Mutational analysis of a minibinder against a LytTR family transcriptional regulator

Target sequence: MNDIIILSKSGRFISVKTINGEYILSDPLYQVEQKLNPTWFVKISQSEIVNLKYVKKWSFEGGGTIKIELINGIKSYTSRRYTKAIREILKGGKPLK

Starting binder sequence: SNVEIDVDENVALLRRDPEKGRQVLREKIREAKEMGMEEEAKMAAATTALQAGNEEIALDLLQ

Modelled complex:
């Protein structure tokens, strides 16, 4: 779990890229999301969940678009719609893990 | 020009000098504000402070 970098849905399967390798899940993305630590695992699109612990660089390019570079070299884009999770957790007073 | 936050560099700074790290990240937020991305930069800066283990600075950066 803590070695997961990114989860990506493609068709009926979820690709799970980790520090140690790549795995495939057949569960629905929403069910997998429920098992993840919501402090660090943030949905960045309809098909992608990123572990914020493995973000290497944030780039702010205007127009509400954020470029995210992960430690495995993957670059993804997200928008402000998907970046509220940590704010809500911190303002809600949940302990960080 | 783009505004960027390098996570490893800022985590290292926050760990060795928390108040300097706070100042650097607040400047990144101000730069992002000029391009209309203040809230996005606050989230990224707070996430970086959480990576450094500093919840207090993370909450402050969200203000």

All structures and outcomes described here were computational predictions, and none was tested by experiment.

Round 1. The starting design served as the first incumbent, the best design so far. The mutation D8→L replaced an aspartate in the binder's first helix that only grazed target K56. It was predicted to be neutral for binding. Leucine made equally slight contact, probably lying too far out for its hydrophobicity to matter. The incumbent was retained.

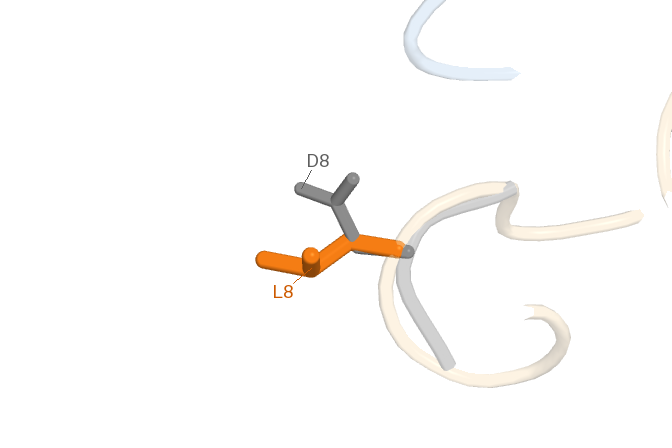
Close-up of D8→L, with the old side chain gray and the new one orange; target residues, blue in the close-ups, are too distant to be drawn here. Dashes in these pictures mark polar contacts in a single prediction; the discussion ignores those that don't recur across predictions.

Round 2. E39→G removed a glutamate in the binder's third helix that formed a salt bridge with target R87. What it produced in the model was unaltered binding. Glycine scarcely reached R87, while binder E55 gained a hydrogen bond to the backbone of target L96. The salt bridge appeared dispensable, as solvent-exposed ion pairs often are, but the mutation was not kept.

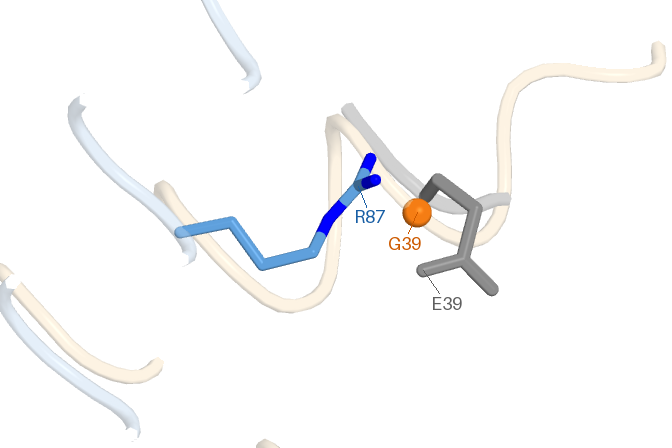
Close-up of E39→G with target R87.

Round 3. D8→E lengthened the acidic side chain at the fringe of target K56. Against the incumbent, predicted binding was a tie. The added methylene brought no firmer contact with the lysine. Together with round 1, this suggested that position 8 was largely indifferent to charge and reach, and aspartate stayed.

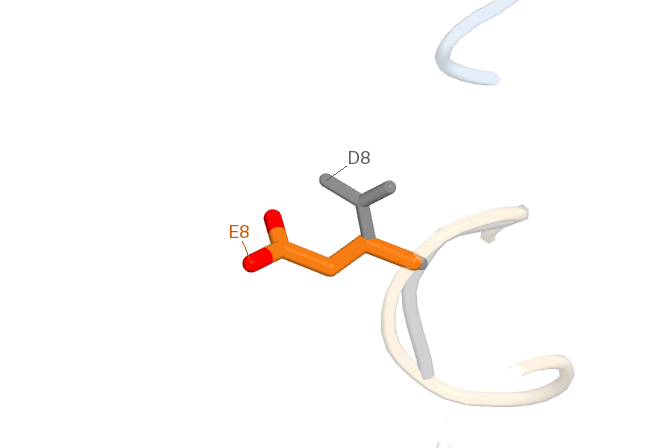
Close-up of D8→E, with no target residue near enough to be drawn.

Round 4. G36→A added a methyl group in the loop between the binder's second and third helices, where glycine lightly brushed target R80. The mutation was predicted to be strongly unfavorable for binding and was discarded. The variant could not be placed reliably on the target, so its contacts offered no explanation. Glycine can adopt backbone angles that strain other residues, and this turn may have needed them to position the flanking helices.

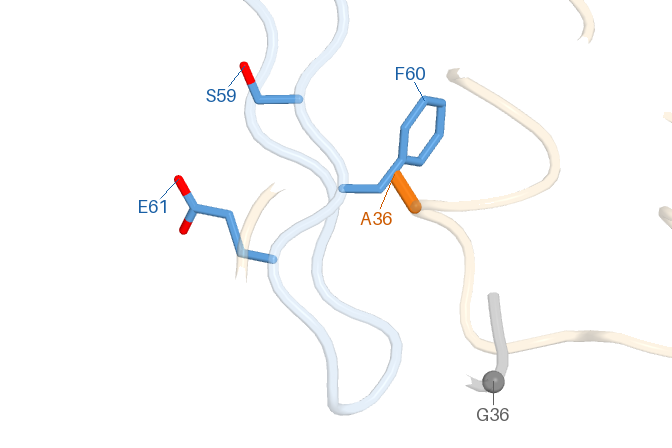
Close-up of G36→A, with the variant laid onto the incumbent's pose, showing target S59, F60 and E61.

Round 5. E4→R reversed a charge on the binder's strand, where glutamate paired with target K57 and lay against target S59. Modelled binding came out essentially unaltered. Arginine kept the S59 contact but lost the salt bridge, and binder N2 gained a hydrogen bond to target E61. The strand was probably held mainly by the backbone hydrogen bonds of its neighboring residues, which need no particular charge. The incumbent stood.

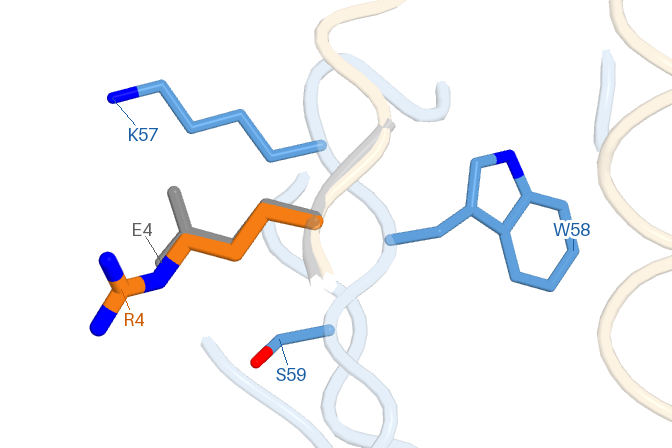
Close-up of E4→R with target K57, W58 and S59.

Round 6. A44→M enlarged a third-helix residue of the binder that rested on target W58 and F60. In predicted binding, variant and incumbent tied. Methionine kept both aromatic contacts and reached target T83, and binder M43 met target R87. However, binder M43 and T47 lost W58, and binder Q51 lost its hydrogen bond to the backbone of target K53. The flexible side chain seemed to fit by displacing its neighbors, and alanine was retained.

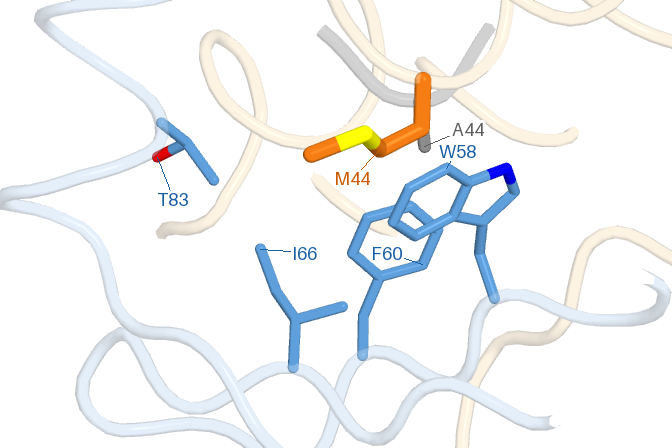
Close-up of A44→M with target W58, F60, I66 and T83.

Round 7. L50→V shortened a side chain in the binder's third helix that lay against target W40 and L90. The mutation was computed to be neutral for binding. Valine still touched W40 but no longer L90, and binder M35 lost contact with target F60. A smaller hydrophobic group apparently sufficed here, though it offered no reason to replace leucine.

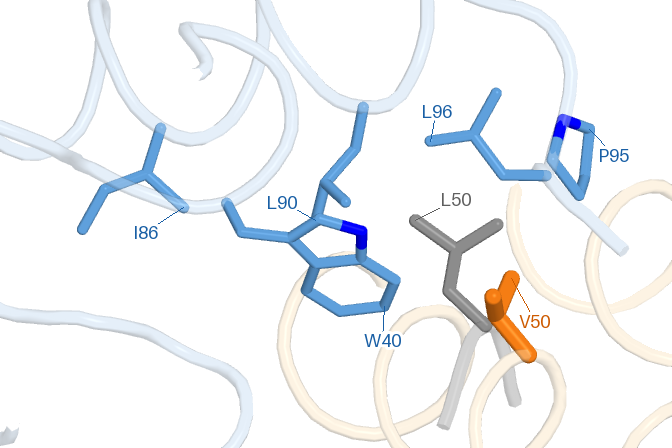
Close-up of L50→V with target W40, I86, L90, P95 and L96.

Round 8. A32→L altered a residue in the binder's second helix that had no persistent contact with the target. What it produced was tighter predicted binding. Leucine reached target F60, while binder V3 and M35 ceased to pack against that ring and M35 also left target E61. Elsewhere, binder K42 and M43 met target R87, and binder Q51 gained a hydrogen bond to the backbone of target V55. Leucine plausibly covered the aromatic ring more effectively and helped seat the third helix. The variant became the incumbent.

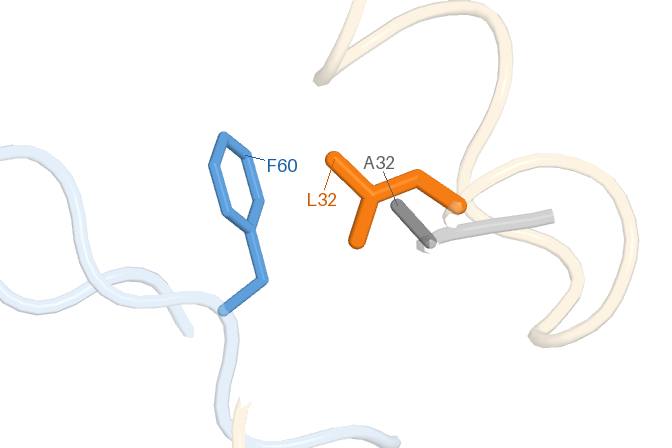
Close-up of A32→L with target F60.

Round 9. E40→H replaced a third-helix glutamate of the binder that packed against target F60, I66 and R80 and formed a salt bridge with R80. In predicted binding, the advantage went to the incumbent. Histidine touched I66, R80 and target T83 and hydrogen-bonded to the R80 backbone, but lost both F60 and the salt bridge. Binder K42 and M43 also left target R87, although binder L50 and L59 gained contact with target L90. A mostly uncharged ring was probably a poor substitute for a side chain that both covered nonpolar surface and countered the arginine's charge.

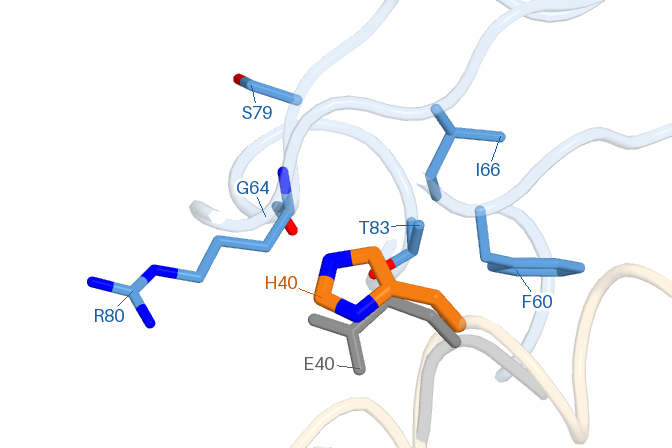
Close-up of E40→H with target F60, G64, I66, S79, R80 and T83.

Round 10. E39→Y placed an aromatic residue where the binder's glutamate lay against target R87 and paired with its charge. The mutation was predicted to be unfavorable for binding and was dropped. Tyrosine packed against target T83, K84 and R87 and hydrogen-bonded to the backbone at T83 and K84, but binder K42, M43 and L62 all lost their interactions with R87. Because glycine had been tolerated, albeit before L32 was introduced, the likelier cause was the ring's bulk disturbing R87 rather than the missing salt bridge.

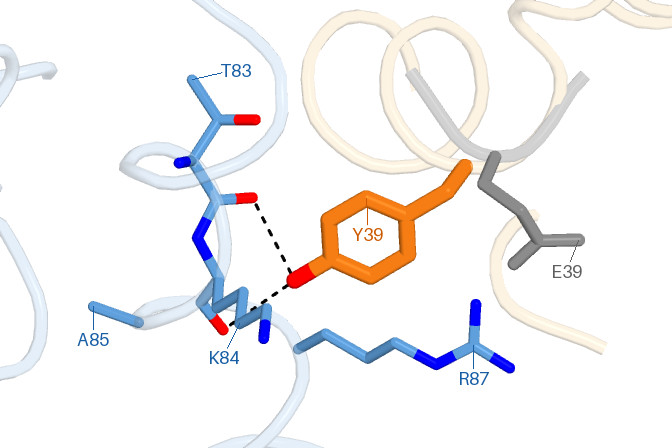
Close-up of E39→Y with target T83, K84, A85 and R87.

Round 11. V7→F enlarged a first-helix residue of the binder that contacted target V55 and K56 and shared a backbone hydrogen bond with K56. The result was much weaker predicted binding, and valine stayed. Phenylalanine preserved those interactions and extended to target K57 and W58. Meanwhile, binder I5 stopped packing against W58, binder A44 left target F60, and binder K42 left target R87. The ring seemed to intrude on an already occupied site, gaining contacts at the expense of the central packing.

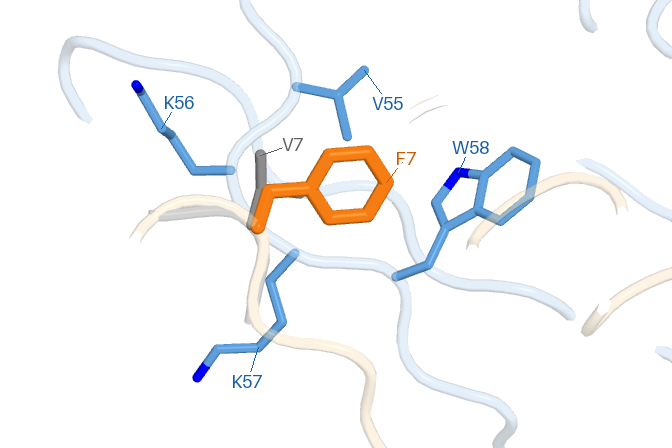
Close-up of V7→F with target V55, K56, K57 and W58.

Round 12. A44→L returned to the binder alanine seated on target W58 and F60. The comparison of predicted binding gave the incumbent a large advantage. Leucine made no lasting target contact, and the binder shifted: its V7 lost packing against target V55 and K56, its D8 formed a backbone hydrogen bond with K56, and its M43 moved onto F60. Branched leucine may have been unable to bend into space that accommodated methionine. Binder L32, absent in round 6, could also have left less room beside F60.

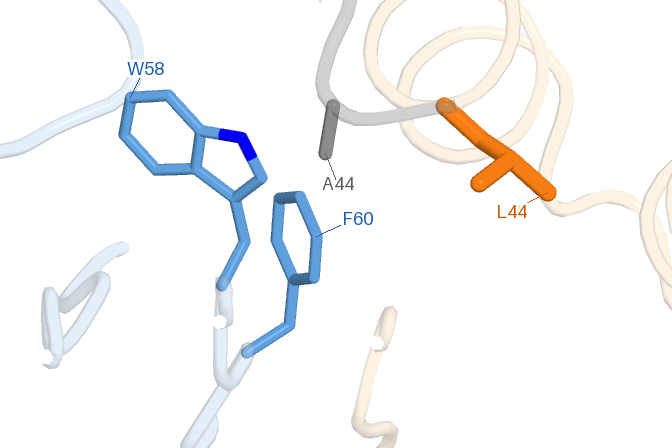
Close-up of A44→L with target W58 and F60.

Round 13. L59→Q introduced a polar side chain in the binder's fourth helix, where the incumbent's leucine made only marginal contact with target L90. The mutation was predicted to be favorable for binding. Glutamine hydrogen-bonded to the L90 backbone, while binder E55 lost its bond to the backbone of target L96. Since L90 lay near the end of a target helix, where carbonyls often lack partners, an amide donor may have suited the site better than a loosely packed leucine. This variant, carrying A32→L/L59→Q, became the incumbent.

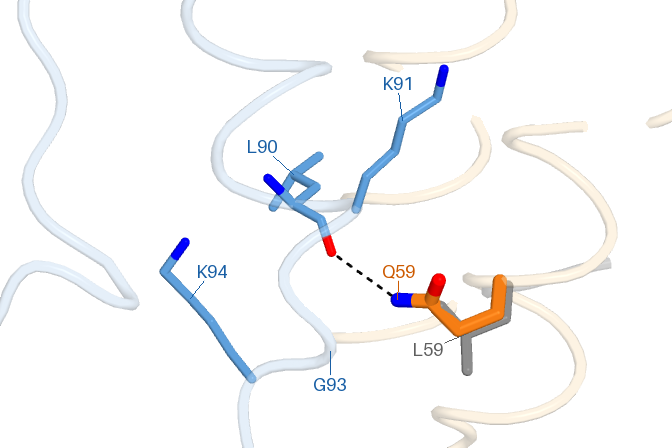
Close-up of L59→Q with target L90, K91, G93 and K94.

Round 14. A46→H enlarged a residue of the binder's third helix that just skimmed target L90. It produced weaker binding in the model and was rejected. Histidine came into no firmer contact with L90. Binder Q51 gained packing against target K53, but binder T47 lost target W58 and binder Q59 lost its hydrogen bond to L90. A bulky polar ring may have fitted poorly beside the leucine, although the contacts did not establish a cause.

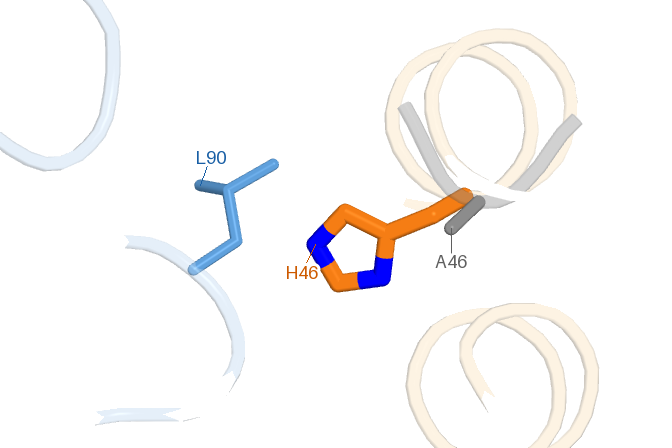
Close-up of A46→H with target L90.

Round 15. T47→Y replaced a third-helix threonine of the binder that packed against target L52 and W58. Set against the incumbent, the variant tied in predicted binding. Tyrosine gave up W58 but spread across target T39, W40, L52, I86 and L90, hydrogen-bonding to the T39 backbone. Binder E55 met target P95, whereas binder Q51 lost its bond to the L52 backbone and binder K42 left target R87. This region evidently had room for a ring, but gains and losses seemed to cancel, and threonine remained.

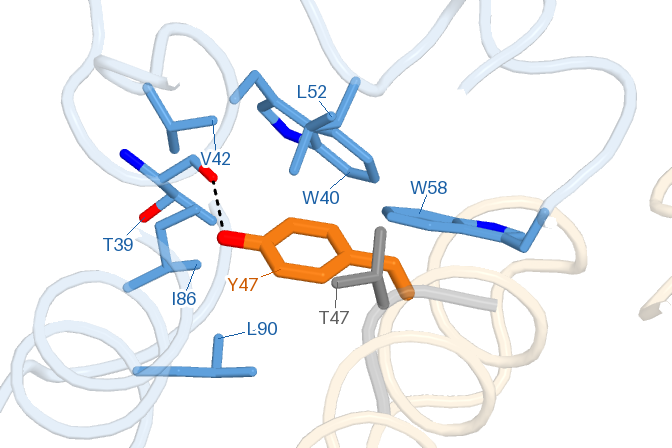
Close-up of T47→Y with target T39, W40, V42, L52, W58, I86 and L90.

Round 16. I5→L moved the branch point of a residue on the binder's strand that contacted target W58 and F60 and formed a backbone hydrogen bond with W58. The mutation was predicted to be neutral for binding and was not adopted. Leucine retained both interactions with W58 but lost F60. That loss may have mattered little because other binder residues, including L32, already covered the ring.

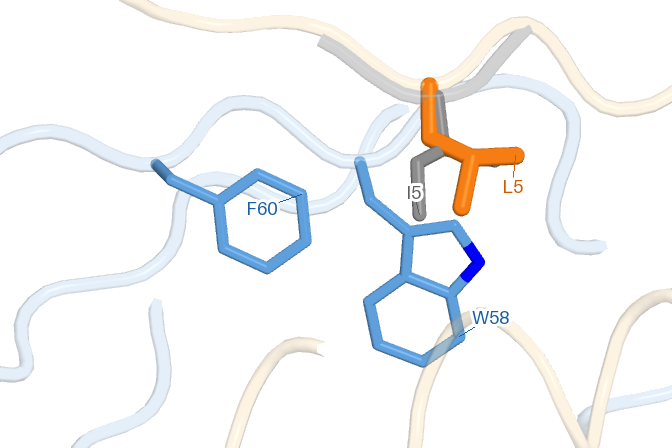
Close-up of I5→L with target W58 and F60.

Round 17. L62→A truncated a fourth-helix residue of the binder that packed against target R87, L90 and K91 and bonded to R87 through its own backbone. What it produced was unaltered predicted binding, so the incumbent remained. Alanine kept that bond and the L90 and K91 contacts, while binder A46 settled against L90 and the backbone of binder Q63 bonded to R87. Binder T47 lost target W58, and binder Q59 lost its bond to L90. The new contacts may have compensated, but these same losses had appeared in round 14, so neither seemed decisive in itself.

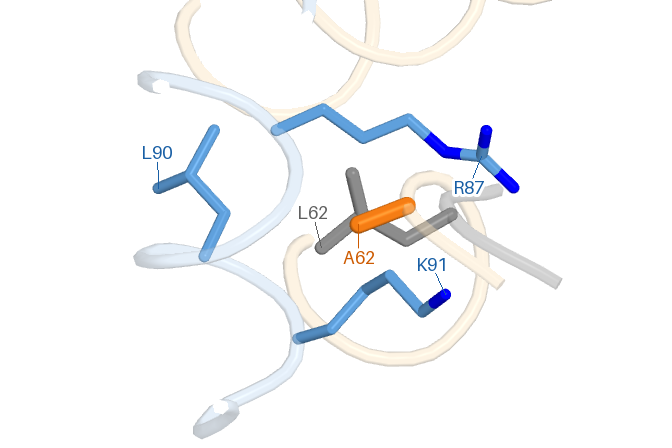
Close-up of L62→A with target R87, L90 and K91.

The best design overall carried A32→L/L59→Q. It was predicted to bind far better than the starting design, and its interface was modelled with confidence.

Final binder sequence: SNVEIDVDENVALLRRDPEKGRQVLREKIRELKEMGMEEEAKMAAATTALQAGNEEIAQDLLQ

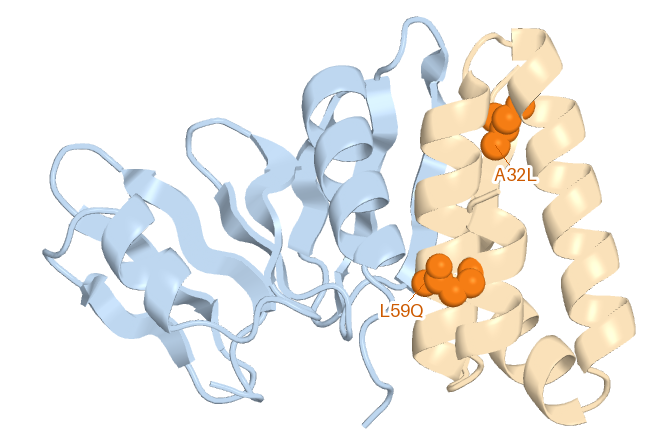
The final complex, with the target pale blue, the binder pale orange, and the side chains changed by A32→L/L59→Q as orange spheres.

The predictions favored a binder that paired its backbone with target K56, W58 and F60, through binder V7, I5 and V3, and closely covered the two aromatic rings. That cover came from aliphatic side chains: leucine at binder position 32, isoleucine or leucine at 5, methionine at 37 and 43, and alanine at 44. Binder T47, L50 and Q51 extended the interface toward target L52 and W40, with the glutamine engaging exposed target backbone. Among the polar contacts, the predictions favored glutamate at binder position 40, opposite target R80, and glutamine at 59, beside the backbone of target L90. Binder positions 4, 8, 47, 50 and 62 tolerated the substitutions tried.

The predictions argued against replacing the binder's loop glycine at 36, exchanging its E40 for histidine, or introducing phenylalanine at 7, tyrosine at 39, leucine at 44 or histidine at 46. In these models, added bulk helped where it reached target F60 from a position that had made no steady contact, and was neutral or costly where it disturbed the existing fit.